# An antibody against a phage tail assembly chaperone: worked problems in interface design

Target (tail assembly chaperone): MDDNVTQFRDTNVNRYGQDRPAAIPDFPVQIGDSPVVNVHEPDAGTVMDIEEATTTRAVLQLFFGDDYADIEEHLNSLHPTVLVDLAGDLSRHFKLNATQTRVNRAERRRQQRAR
Starting antibody (heavy and light variable domains): VH: EVKLEESGGGLVQPGGSMKLSCAASGFTFRKNKMDWVRQSPEKGLEWVAEIRRQSGEIAIHYAESVKGRFTVSRDDSKSSVYLQMNSLRAEDTGIYYCSGTPFQYWGQGTLVTVSA VL: QVVLTQSPGIMSASPGEKVTITCSASSSVRDVYWFQQKPGTSPKLWIYSTNLLASGVPARFRGSGSGTSYSLTISRMEAEDAATYYCQQKSGNIRTFGGGTKLEIK

Computed backbone of the complex, before any changes:
Amino acid sequence: MDDNVTQFRDTNVNRYGQDRPAAIPDFPVQIGDSPVVNVHEPDAGTVMDIEEATTTRAVLQLFFGDDYADIEEHLNSLHPTVLVDLAGDLSRHFKLNATQTRVNRAERRRQQRAR
Amino acid sequence: EVKLEESGGGLVQPGGSMKLSCAASGFTFRKNKMDWVRQSPEKGLEWVAEIRRQSGEIAIHYAESVKGRFTVSRDDSKSSVYLQMNSLRAEDTGIYYCSGTPFQYWGQGTLVTVSA
Amino acid sequence: QVVLTQSPGIMSASPGEKVTITCSASSSVRDVYWFQQKPGTSPKLWIYSTNLLASGVPARFRGSGSGTSYSLTISRMEAEDAATYYCQQKSGNIRTFGGGTKLEIK
């Protein structure tokens, strides 16, 4: 009757957040003689912000958070390809493939056209 | 070897002014941010201000307790950072440290005493 | 403004004893830094980014935590560990310190 229907409706809920996956290890970074800054696994909100970011700077700001300021001038002095590689390494380490997959795909297409 | 050395502390009356200096060596001064931190028995360690570069320009931030009264500046050619303190109050009494990158390196501190 | 509350304010420990010092934040922070200070000396960066030991820090020290709850642990107290320990956080461009924990040797 209503009790059975009510209990059946409650069991149809798709529930998330009950179990936590294993944490991905931190990613320590040093740029020349900069401080070592430790990048922690981003939360889901930060991941969504990274996926929406349109510049390498925005991606790095999101990964480094408040630590970005401590290494900003060291980052600014890097060769552009090293900067892109760092952003890619962070994304691969934390298993965040959408933006970096698009960047890697575009780079491969440029290399193929140059042949 | 990294070295930081503060100077300019001393006795000053309430409402007075004082300028602290910090000379740095042994690291890439221009690229690294510098901080002022003070210490008193009542409050322990208290961050005062930072000065760094952001997109090639100087960026400065202050603790609310000193904003409007203190001014931080740097001279990269002399590897030096400065703290101009105006309208001093008794609660500004303490040991003032400069620190670099972030807080890996500390000077010995210079004592500021604000007392009538 | 994020307030850091350290506990305890003062404690004593015997050689070989496990020591835990806590740092609670009034709102979530990304990381906590720890500083050691002995009388008459400047603070020293001891643990950065919550869990990375600074150069020269003995392996008996450990940092941990997330969100609003952080700790510094000494697995086996030694006499040289007697000092005051401060936690610090950064939120935006503003830094705040905890009130300190004075650790004494028995």
């Amino acid at each position: 009757m209503d009790d059975n229907v009510t209990q059946f409706r409650d069991t149809n809920v798709n529930r998330y957040g009950q179990d936590r996956p294993a944490a991905i290890p931190d990613f320590p970074v040093q740029i020349g003689d900069s401080p070592v800054v430790n990048v922690h696994e981003p939360d889901a909100g930060t991941v969504m912000d990274i996926e929406e970011a349109t510049t390498t700077r925005a991606v790095l700001q999101l990964f480094f958070g408040d630590d970005y300021a401590d290494i900003e001038e060291h980052l600014n002095s890097l060769h552009p390809t090293v900067l892109v590689d760092l952003a890619g390494d962070l994304s691969r380490h934390f298993k965040l493939n959408a933006t970096q997959t698009r960047v890697n795909r575009a780079e491969r297409r440029r290399q193929q056209r140059a042949r | 070897e990294v070295k930081l050395e503060e100077s300019g502390g001393g006795l000053v009356q309430p409402g007075g002014s004082m300028k602290l200096s910090c000379a740095a060596s042994g690291f890439t001064f221009r690229k690294n941010k510098m901080d002022w931190v003070r210490q008193s028995p009542e409050k322990g360690l208290e961050w005062v201000a930072e000065i760094r570069r952001q997109s090639g320009e100087i960026a400065i931030h202050y603790a609310e307790s000193v904003k409007g009264r203190f001014t931080v500046s740097r001279d990269d050619s002399k590897s030096s950072v400065y703290l101009q303190m105006n309208s001093l109050r008794a609660e500004d009494t303490g040991i003032y440290y400069c620190s670099g990158t972030p807080f890996q390196y500390w000077g010995q501190g210079t004592l500021v005493t604000v007392s009538a | 403004q994020v307030v850091l509350t350290q506990s305890p304010g003062i404690m004593s420990a015997s050689p070989g004893e496990k020591v835990t010092i806590t740092c609670s934040a009034s709102s979530s922070v990304r990381d906590v830094y720890w500083f050691q200070q002995k009388p008459g000396t400047s603070p020293k960066l001891w643990i950065y980014s919550t869990n990375l030991l600074a150069s020269g820090v003995p392996a008996r020290f450990r940092g941990s935590g997330s969100g609003t709850s952080y700790s510094l642990t000494i697995s086996r107290m030694e006499a040289e560990d007697a000092a005051t320990y401060y936690c610090q956080q950064k939120s935006g461009n503003i830094r705040t310190f905890g009130g300190g924990t004075k650790l004494e040797i028995k």

The target comes from an unclassified member of the Caudoviricetes, the tailed phages, and the sequence may be one domain of the protein. Residues are numbered sequentially along each chain shown, not by an antibody scheme. All structures and binding outcomes here are computed, not measured, so every effect on binding is a prediction.

The site is markedly acidic. Its loops carry target Asp26, Asp33, Asp66 and Asp67, and its helical part carries Asp70, Glu72 and Glu73. Beside these lies a less polar strip: Pro28, Pro35, Val36, Val37 and Asn38. In the starting model, light-chain Arg30 pairs with target Asp67, while light-chain Lys90 and Arg95 pair with Asp70. Heavy-chain Arg52 and Arg53 rest on Ala69 and Glu73, and heavy-chain Pro102 sits against Pro35 and Asp70. This antibody is the first reference; a variant predicted to bind better replaces it.

## 1. Heavy-chain Gln54→His / light-chain Asn51→Leu

Problem: Is the heavy-chain Gln54→His / light-chain Asn51→Leu variant worth pursuing for binding?

Solution: Not for binding; predicted affinity is about unchanged, and the reference stays. In CDR-H2, Gln54 only grazes target Glu72 and Glu73, whereas His54 hydrogen-bonds to Glu72 and rests on it. In CDR-L2, Asn51 hydrogen-bonds to target Asp26 and Asn38; Leu51, which has no polar side-chain group, holds no steady contact. The gain and the loss may offset each other.

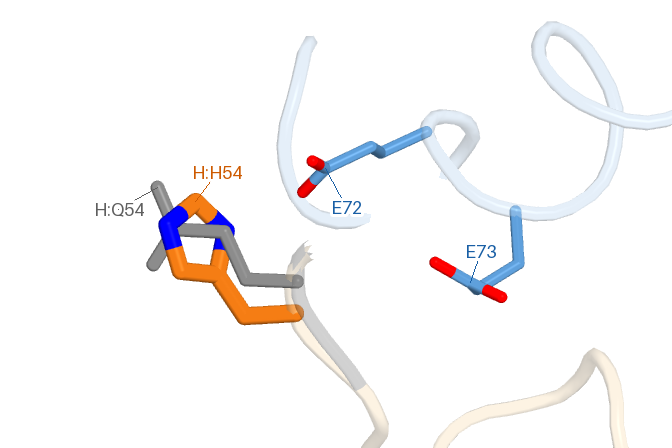
Heavy-chain Gln54→His near target Glu72 and Glu73, with the old side chain gray, the new one orange and the target's residues blue. In every panel, a dashed line is a polar contact in that particular model; the text counts only contacts that most of the models share.

## 2. Heavy-chain Thr101→Met / light-chain Lys90→Asn

Problem: If we make heavy-chain Thr101→Met / light-chain Lys90→Asn, do we lose affinity?

Solution: Yes, predicted affinity falls sharply, and the reference stays. Thr101, in CDR-H3, merely brushes target Pro35. Lys90, in CDR-L3, does much more: it forms a salt bridge with target Asp70, rests on Asp66 and hydrogen-bonds to that residue's backbone. The variant has no reliable modelled pose, so its new contacts can't be read. Losing lysine's positive charge beside two aspartates is a likely contributor, though the mutations are not separated.

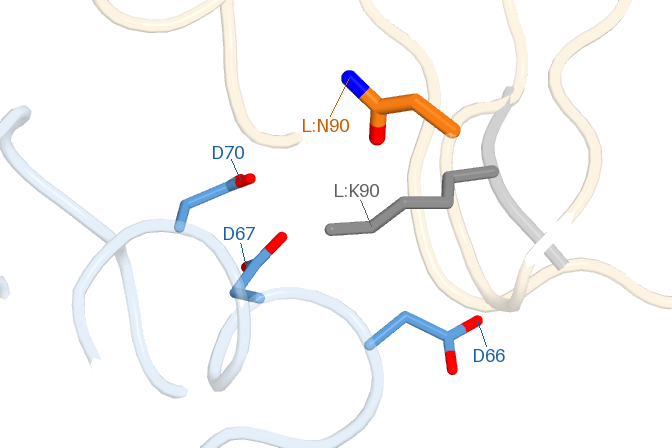
Light-chain Lys90→Asn, laid onto the earlier design's pose, near target Asp66, Asp67 and Asp70.

## 3. Heavy-chain Arg53→Val / light-chain Tyr33→Arg

Problem: I wonder if you could help me understand the effect of heavy-chain Arg53→Val / light-chain Tyr33→Arg on how well the antibody recognises the target.

Solution: Recognition is predicted to suffer, and the reference stays. Arg53, in CDR-H2, lies against target Glu73; Tyr33, in CDR-L1, has only a slight contact with Asp67. The model does not settle on a placement for the variant. Valine cannot offer Glu73 a positive charge, which may cost binding, but the share due to Tyr33→Arg is unknown.

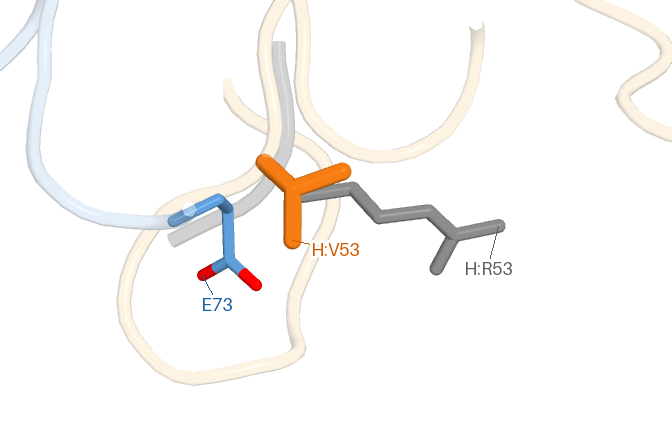
Heavy-chain Arg53→Val near target Glu73.

## 4. Heavy-chain Asn32→Gln / heavy-chain Ser55→Asn

Problem: Is the heavy-chain Asn32→Gln / Ser55→Asn variant worth pursuing for binding?

Solution: No, it is predicted to bind far worse, and the reference stays. Both mutations look mild, swapping one polar, uncharged residue for another. Asn32, in CDR-H1, skims target Pro35 and His74, and Ser55, in CDR-H2, skims Glu72 and Glu73. With no trustworthy pose for the variant, these slight contacts do not explain so large a drop.

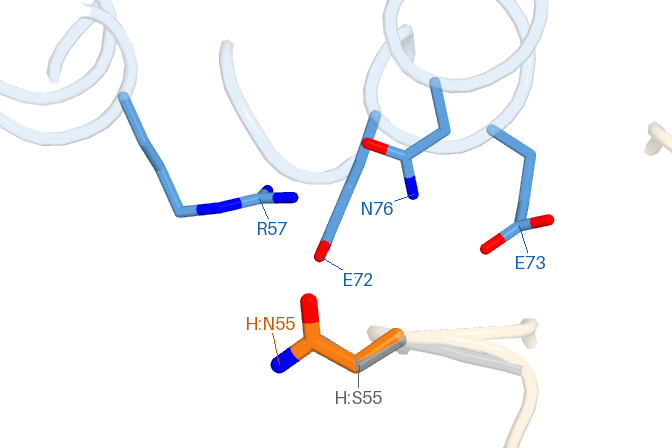
Heavy-chain Ser55→Asn, laid onto the earlier design's pose, near target Arg57, Glu72, Glu73 and Asn76.

## 5. Light-chain Asp31→Arg / Lys90→Asn / Gly92→Tyr

Problem: If we make light-chain Asp31→Arg / Lys90→Asn / Gly92→Tyr, do we lose affinity?

Solution: Yes, a large loss is predicted, and the reference stays. Asp31, in CDR-L1, hydrogen-bonds to target His40 and rests on it, despite sitting near the like-charged Asp67. In CDR-L3, Lys90 pairs with Asp70 and contacts Asp66, while Gly92 gives Asp66 a backbone hydrogen bond. The variant's own contacts are too uncertain to describe. Lys90→Asn again removes a positive charge from an acidic patch, a plausible part of the loss, but three mutations share it.

## 6. Heavy-chain Asn32→His / heavy-chain Pro102→Trp / light-chain Gly92→Asn

Problem: I wonder if you could help me understand the effect of heavy-chain Asn32→His / heavy-chain Pro102→Trp / light-chain Gly92→Asn on how well the antibody recognises the target.

Solution: Recognition is predicted to improve, and this variant becomes the reference. In CDR-H3, Trp102 keeps Pro102's contact with target Pro35 and Asp70 and adds a hydrogen bond to Asp70. In CDR-H1, Asn32 has only slight contact, whereas His32 hydrogen-bonds to Asp33. In CDR-L3, Asn92 just touches Asp66, without Gly92's backbone hydrogen bond. Elsewhere, heavy-chain Arg52 gains a salt bridge with Asp70, while heavy-chain Thr28 and Lys31 lose their contacts. Tryptophan's large aromatic surface and polar group may suit this spot, but the mutations arrive together.

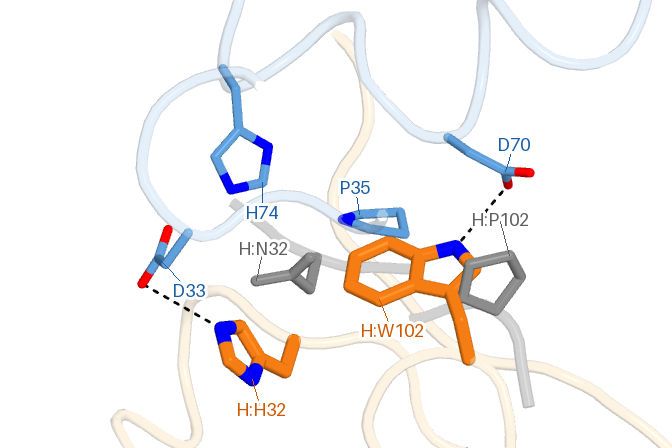
Heavy-chain Pro102→Trp and Asn32→His near target Asp33, Pro35, Asp70 and His74.

## 7. Heavy-chain Gln54→Phe / light-chain Leu52→Ser / light-chain Lys90→Ser

Problem: Is the heavy-chain Gln54→Phe / light-chain Leu52→Ser / light-chain Lys90→Ser variant worth pursuing for binding?

Solution: No, it is predicted to bind far worse than the new reference, which stays. There, Gln54 in CDR-H2 hydrogen-bonds to target Glu72, Leu52 in CDR-L2 sits against Asn38, and Lys90 in CDR-L3 pairs with both Asp67 and Asp70. The variant's pose is unreliable. Serine cannot replace lysine's charge, which probably matters here, though no single mutation can be blamed.

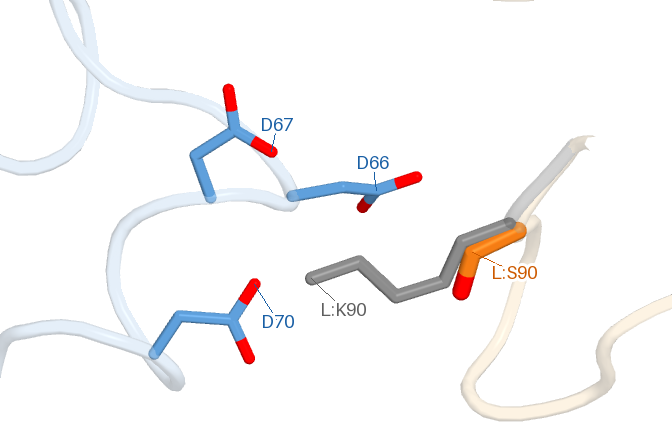
Light-chain Lys90→Ser, laid onto the earlier design's pose, near target Asp66, Asp67 and Asp70.

## 8. Light-chain Ser49→Asp / Leu52→Asp / Arg95→Gln

Problem: If we make light-chain Ser49→Asp / Leu52→Asp / Arg95→Gln, do we lose affinity?

Solution: Yes, predicted affinity drops heavily, and the reference stays. In CDR-L2, Ser49 contacts target Asn38 and gives it a backbone hydrogen bond, and Leu52 rests on the same residue. Arg95, in CDR-L3, now lies only at the edge of Asp70. No dependable pose shows what replaces these contacts. Together the mutations add two negative charges and remove a positive one, a poor match for an acidic target and a likely reason for the loss.

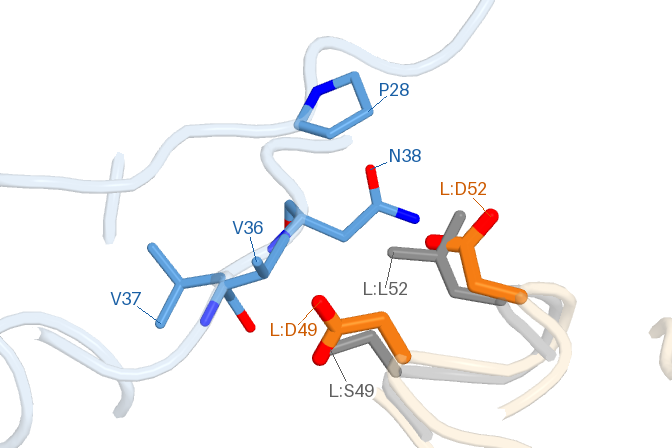
Light-chain Ser49→Asp and Leu52→Asp, laid onto the earlier design's pose, near target Pro28, Val36, Val37 and Asn38.

## 9. Heavy-chain Thr101→His / light-chain Ser91→Val

Problem: I wonder if you could help me understand the effect of heavy-chain Thr101→His / light-chain Ser91→Val on how well the antibody recognises the target.

Solution: Recognition is predicted to improve again, and this variant becomes the reference. In CDR-H3, Thr101 has no lasting contact, whereas His101 hydrogen-bonds to the backbone of target Asp33 and rests on Ser34. Heavy-chain His32 loses its own hydrogen bond to Asp33. In CDR-L3, position 91 only grazes Asp66 before and after. The new contacts therefore point towards His101, but the two mutations are never tested apart.

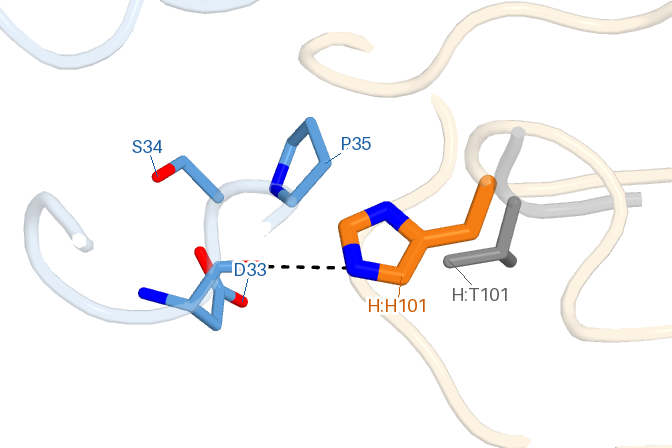
Heavy-chain Thr101→His near target Asp33, Ser34 and Pro35.

## 10. Heavy-chain Arg52→Ile / light-chain Ser49→Tyr / light-chain Asn51→Arg

Problem: Is the heavy-chain Arg52→Ile / light-chain Ser49→Tyr / light-chain Asn51→Arg variant worth pursuing for binding?

Solution: No, it is predicted to bind far worse, and the reference stays. Arg52, in CDR-H2, rests on target Ala69 and pairs with Asp70. In CDR-L2, Ser49 and Asn51 both hydrogen-bond to Asn38, Ser49 through its backbone. The model gives no clear placement for the replacements. Isoleucine cannot form arginine's salt bridge, a probable cost, but the two light-chain mutations may also contribute.

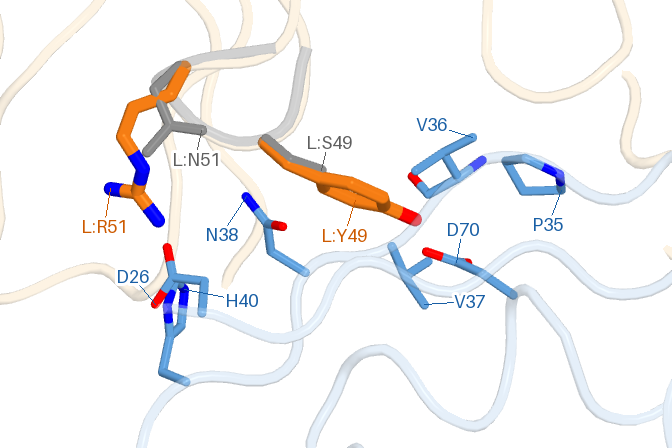
Light-chain Ser49→Tyr and Asn51→Arg, laid onto the earlier design's pose, near target Asp26, Pro35, Val36, Val37, Asn38, His40 and Asp70.

## 11. Heavy-chain Lys31→Leu / light-chain Ser49→His

Problem: If we make heavy-chain Lys31→Leu / light-chain Ser49→His, do we lose affinity?

Solution: No, predicted affinity is roughly kept, but without a gain the reference stays. In CDR-H1, Lys31 has no firm contact to lose, and Leu31 only skims target Asp33 and His74. In CDR-L2, His49 trades Ser49's backbone hydrogen bond to Asn38 for a side-chain one to the backbone of Val36, and rests on Val37 and Asn38. One polar contact replacing another may explain the near-even result.

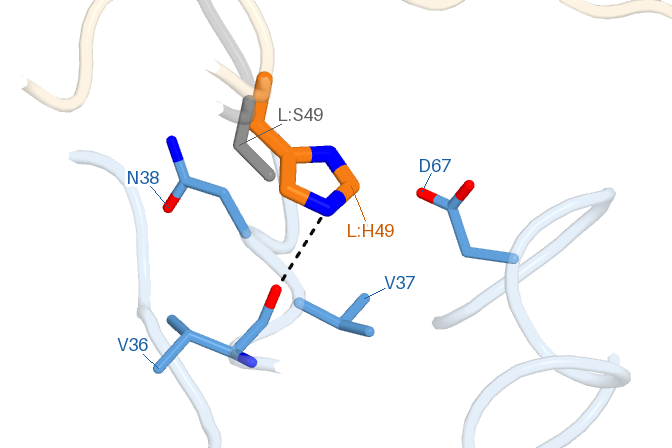
Light-chain Ser49→His near target Val36, Val37, Asn38 and Asp67.

## 12. Light-chain Tyr48→Asn

Problem: I wonder if you could help me understand the effect of light-chain Tyr48→Asn on how well the antibody recognises the target.

Solution: Recognition is predicted to improve, and the variant becomes the reference. Position 48 is a framework residue beside CDR-L2. Tyr48 lies against target Val36; the smaller Asn48 instead hydrogen-bonds to Val36's backbone. Nearby, light-chain Leu52 gains contact with Pro28. As the only mutation, Tyr48→Asn accounts for the predicted gain, perhaps because a small polar side chain suits this stretch of backbone better than a large aromatic one.

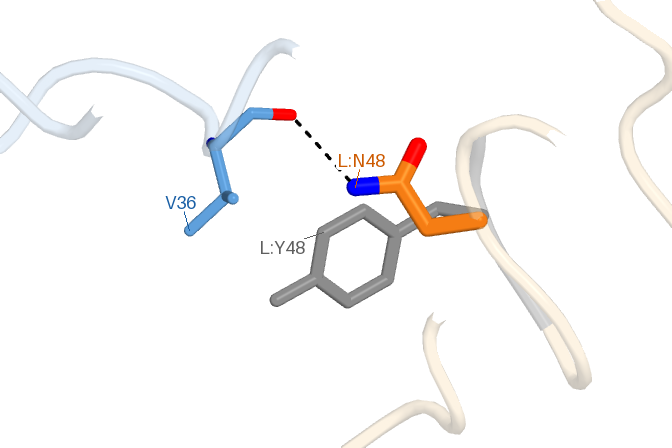
Light-chain Tyr48→Asn near target Val36.

## 13. Heavy-chain Trp102→Ala

Problem: Is the heavy-chain Trp102→Ala variant worth pursuing for binding?

Solution: No, it is predicted to bind far worse, and the reference stays. In CDR-H3, Trp102 contacts target Pro35 and Asp70 and hydrogen-bonds to Asp70; Ala102 keeps only Pro35. Heavy-chain Arg52 also loses its salt bridge with Asp70. Heavy-chain Thr28, Lys31 and His32 gain contacts with Asp33 or His74, evidently without compensating. This single mutation isolates Trp102's importance, probably owed to its size and hydrogen-bonding ability.

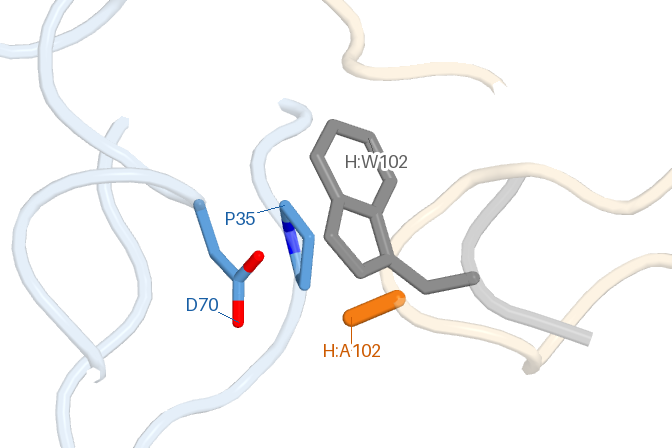
Heavy-chain Trp102→Ala near target Pro35 and Asp70.

## 14. Heavy-chain Arg52→Pro

Problem: If we make heavy-chain Arg52→Pro, do we lose affinity?

Solution: Yes, a severe loss is predicted, and the reference stays. Arg52, in CDR-H2, rests on target Ala69 and pairs with Asp70, but Pro52 keeps no lasting contact. Its neighbours suffer too: Ser55 loses hydrogen bonds to Glu72 and Glu73, and Gly56 loses one to Glu73. Proline has no positive charge to offer Asp70, which likely explains part of the drop.

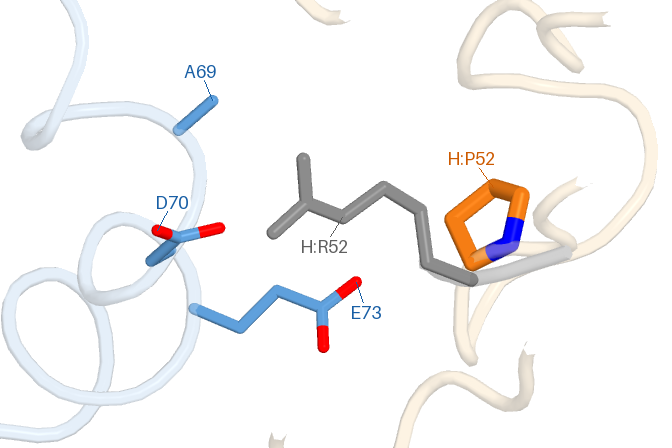
Heavy-chain Arg52→Pro near target Ala69, Asp70 and Glu73.

## 15. Heavy-chain Gln54→Arg / Trp102→Arg

Problem: I wonder if you could help me understand the effect of heavy-chain Gln54→Arg / Trp102→Arg on how well the antibody recognises the target.

Solution: Recognition is predicted to suffer, and the reference stays. In CDR-H2, Gln54 has slight contact with the target, while Arg54 pairs with Glu72. In CDR-H3, Arg102 pairs with Asp67 and Asp70, hydrogen-bonds to Val36's backbone and still touches Pro35. Against this, heavy-chain Arg52 loses its salt bridge with Asp70, and Ser55 and Gly56 lose hydrogen bonds. The contacts alone don't explain the outcome; added positive charge is evidently not enough.

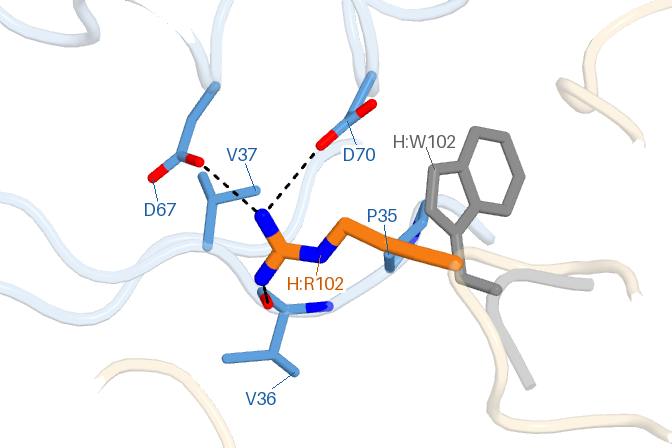
Heavy-chain Trp102→Arg near target Pro35, Val36, Val37, Asp67 and Asp70.

## 16. Heavy-chain Lys31→Leu / Trp102→Pro

Problem: Is the heavy-chain Lys31→Leu / Trp102→Pro variant worth pursuing for binding?

Solution: No, it is predicted to bind far worse, and the reference stays. In CDR-H1, Leu31 gains contact with target Glu73 and His74, where Lys31 has none that lasts. In CDR-H3, Pro102 still touches Pro35 and Asp70 but lacks Trp102's hydrogen bond, and heavy-chain Arg52 loses its salt bridge with Asp70. Proline's smaller, non-aromatic side chain probably fills this spot less well, though Lys31→Leu may add to the loss.

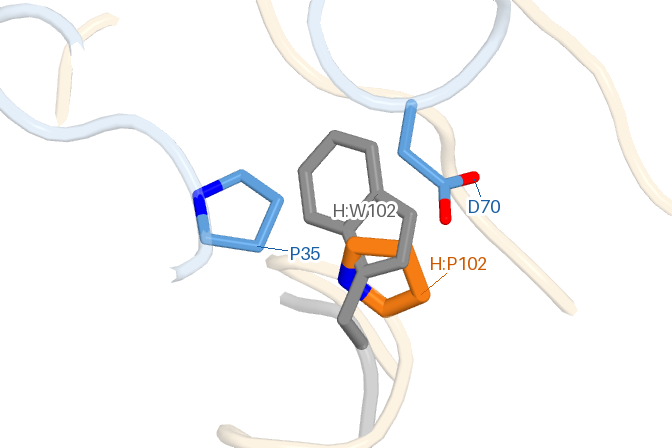
Heavy-chain Trp102→Pro near target Pro35 and Asp70.

## 17. Light-chain Leu52→Lys

Problem: If we make light-chain Leu52→Lys, do we lose affinity?

Solution: Yes, predicted affinity falls, and the reference stays. In CDR-L2, Leu52 rests on target Pro28 and Asn38; Lys52 keeps only Pro28. Light-chain Asn51 also loses its hydrogen bond to Asp26. New contacts from light-chain Arg30 to His40 and from Ser49 to Val36's backbone do not make up the difference. A charged side chain is probably a poorer partner for Pro28 than a nonpolar one.

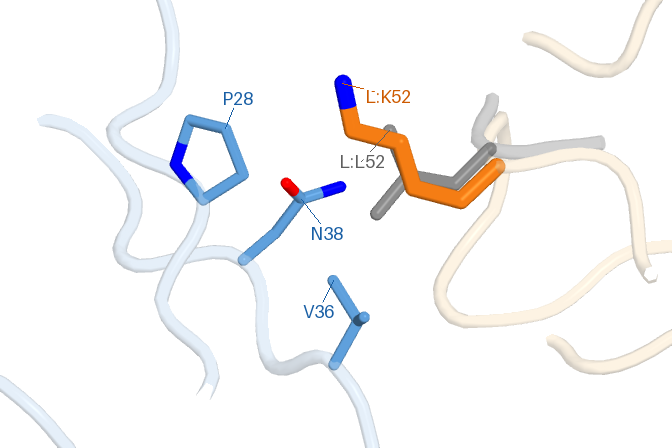
Light-chain Leu52→Lys near target Pro28, Val36 and Asn38.

## The best design

The variant from problem 12 remains the reference and is the overall best, predicted to bind far better than the starting antibody. It carries heavy-chain Asn32→His, Thr101→His and Pro102→Trp, with light-chain Tyr48→Asn, Ser91→Val and Gly92→Asn.

Final antibody: VH: EVKLEESGGGLVQPGGSMKLSCAASGFTFRKHKMDWVRQSPEKGLEWVAEIRRQSGEIAIHYAESVKGRFTVSRDDSKSSVYLQMNSLRAEDTGIYYCSGHWFQYWGQGTLVTVSA VL: QVVLTQSPGIMSASPGEKVTITCSASSSVRDVYWFQQKPGTSPKLWINSTNLLASGVPARFRGSGSGTSYSLTISRMEAEDAATYYCQQKVNNIRTFGGGTKLEIK

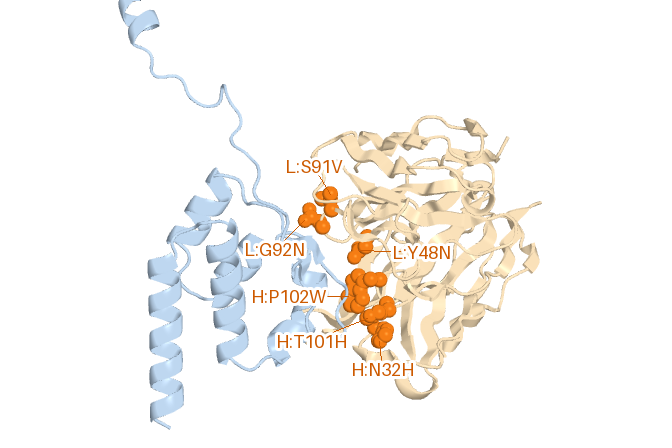
The whole final complex, with the target pale blue, the antibody pale orange and the side chains that differ from the start shown as orange spheres.

## What this target wants from a binder

The predictions favor positive charge placed precisely against the acidic patch. Heavy-chain Arg52 has the clearest support, since proline alone there is heavily penalised. Light-chain Lys90 looks just as important, as every variant lacking it falls sharply, but always alongside other mutations. Heavy-chain Arg53 probably helps at Glu73, with the same doubt.

Heavy-chain position 102 favors tryptophan, which combines broad contact with Pro35 and a hydrogen bond to Asp70. Alanine alone fails badly, and arginine and proline do worse in company. Beside it, His101 appears useful for reaching Asp33's backbone, though it was tested only together with Ser91→Val.

On the light chain, position 48 favors a small polar residue over tyrosine, and position 52 a nonpolar one, with lysine alone predicted to weaken binding. Position 49 seems to tolerate histidine; aspartate and tyrosine appear only in variants that fall sharply.

What to avoid is negative charge facing the acidic patch, loss of the key basic residues, and the assumption that more contacts or more positive charge must help. Even mild changes at heavy-chain positions 32 and 55 coincide with a large predicted loss, for reasons the contacts leave open.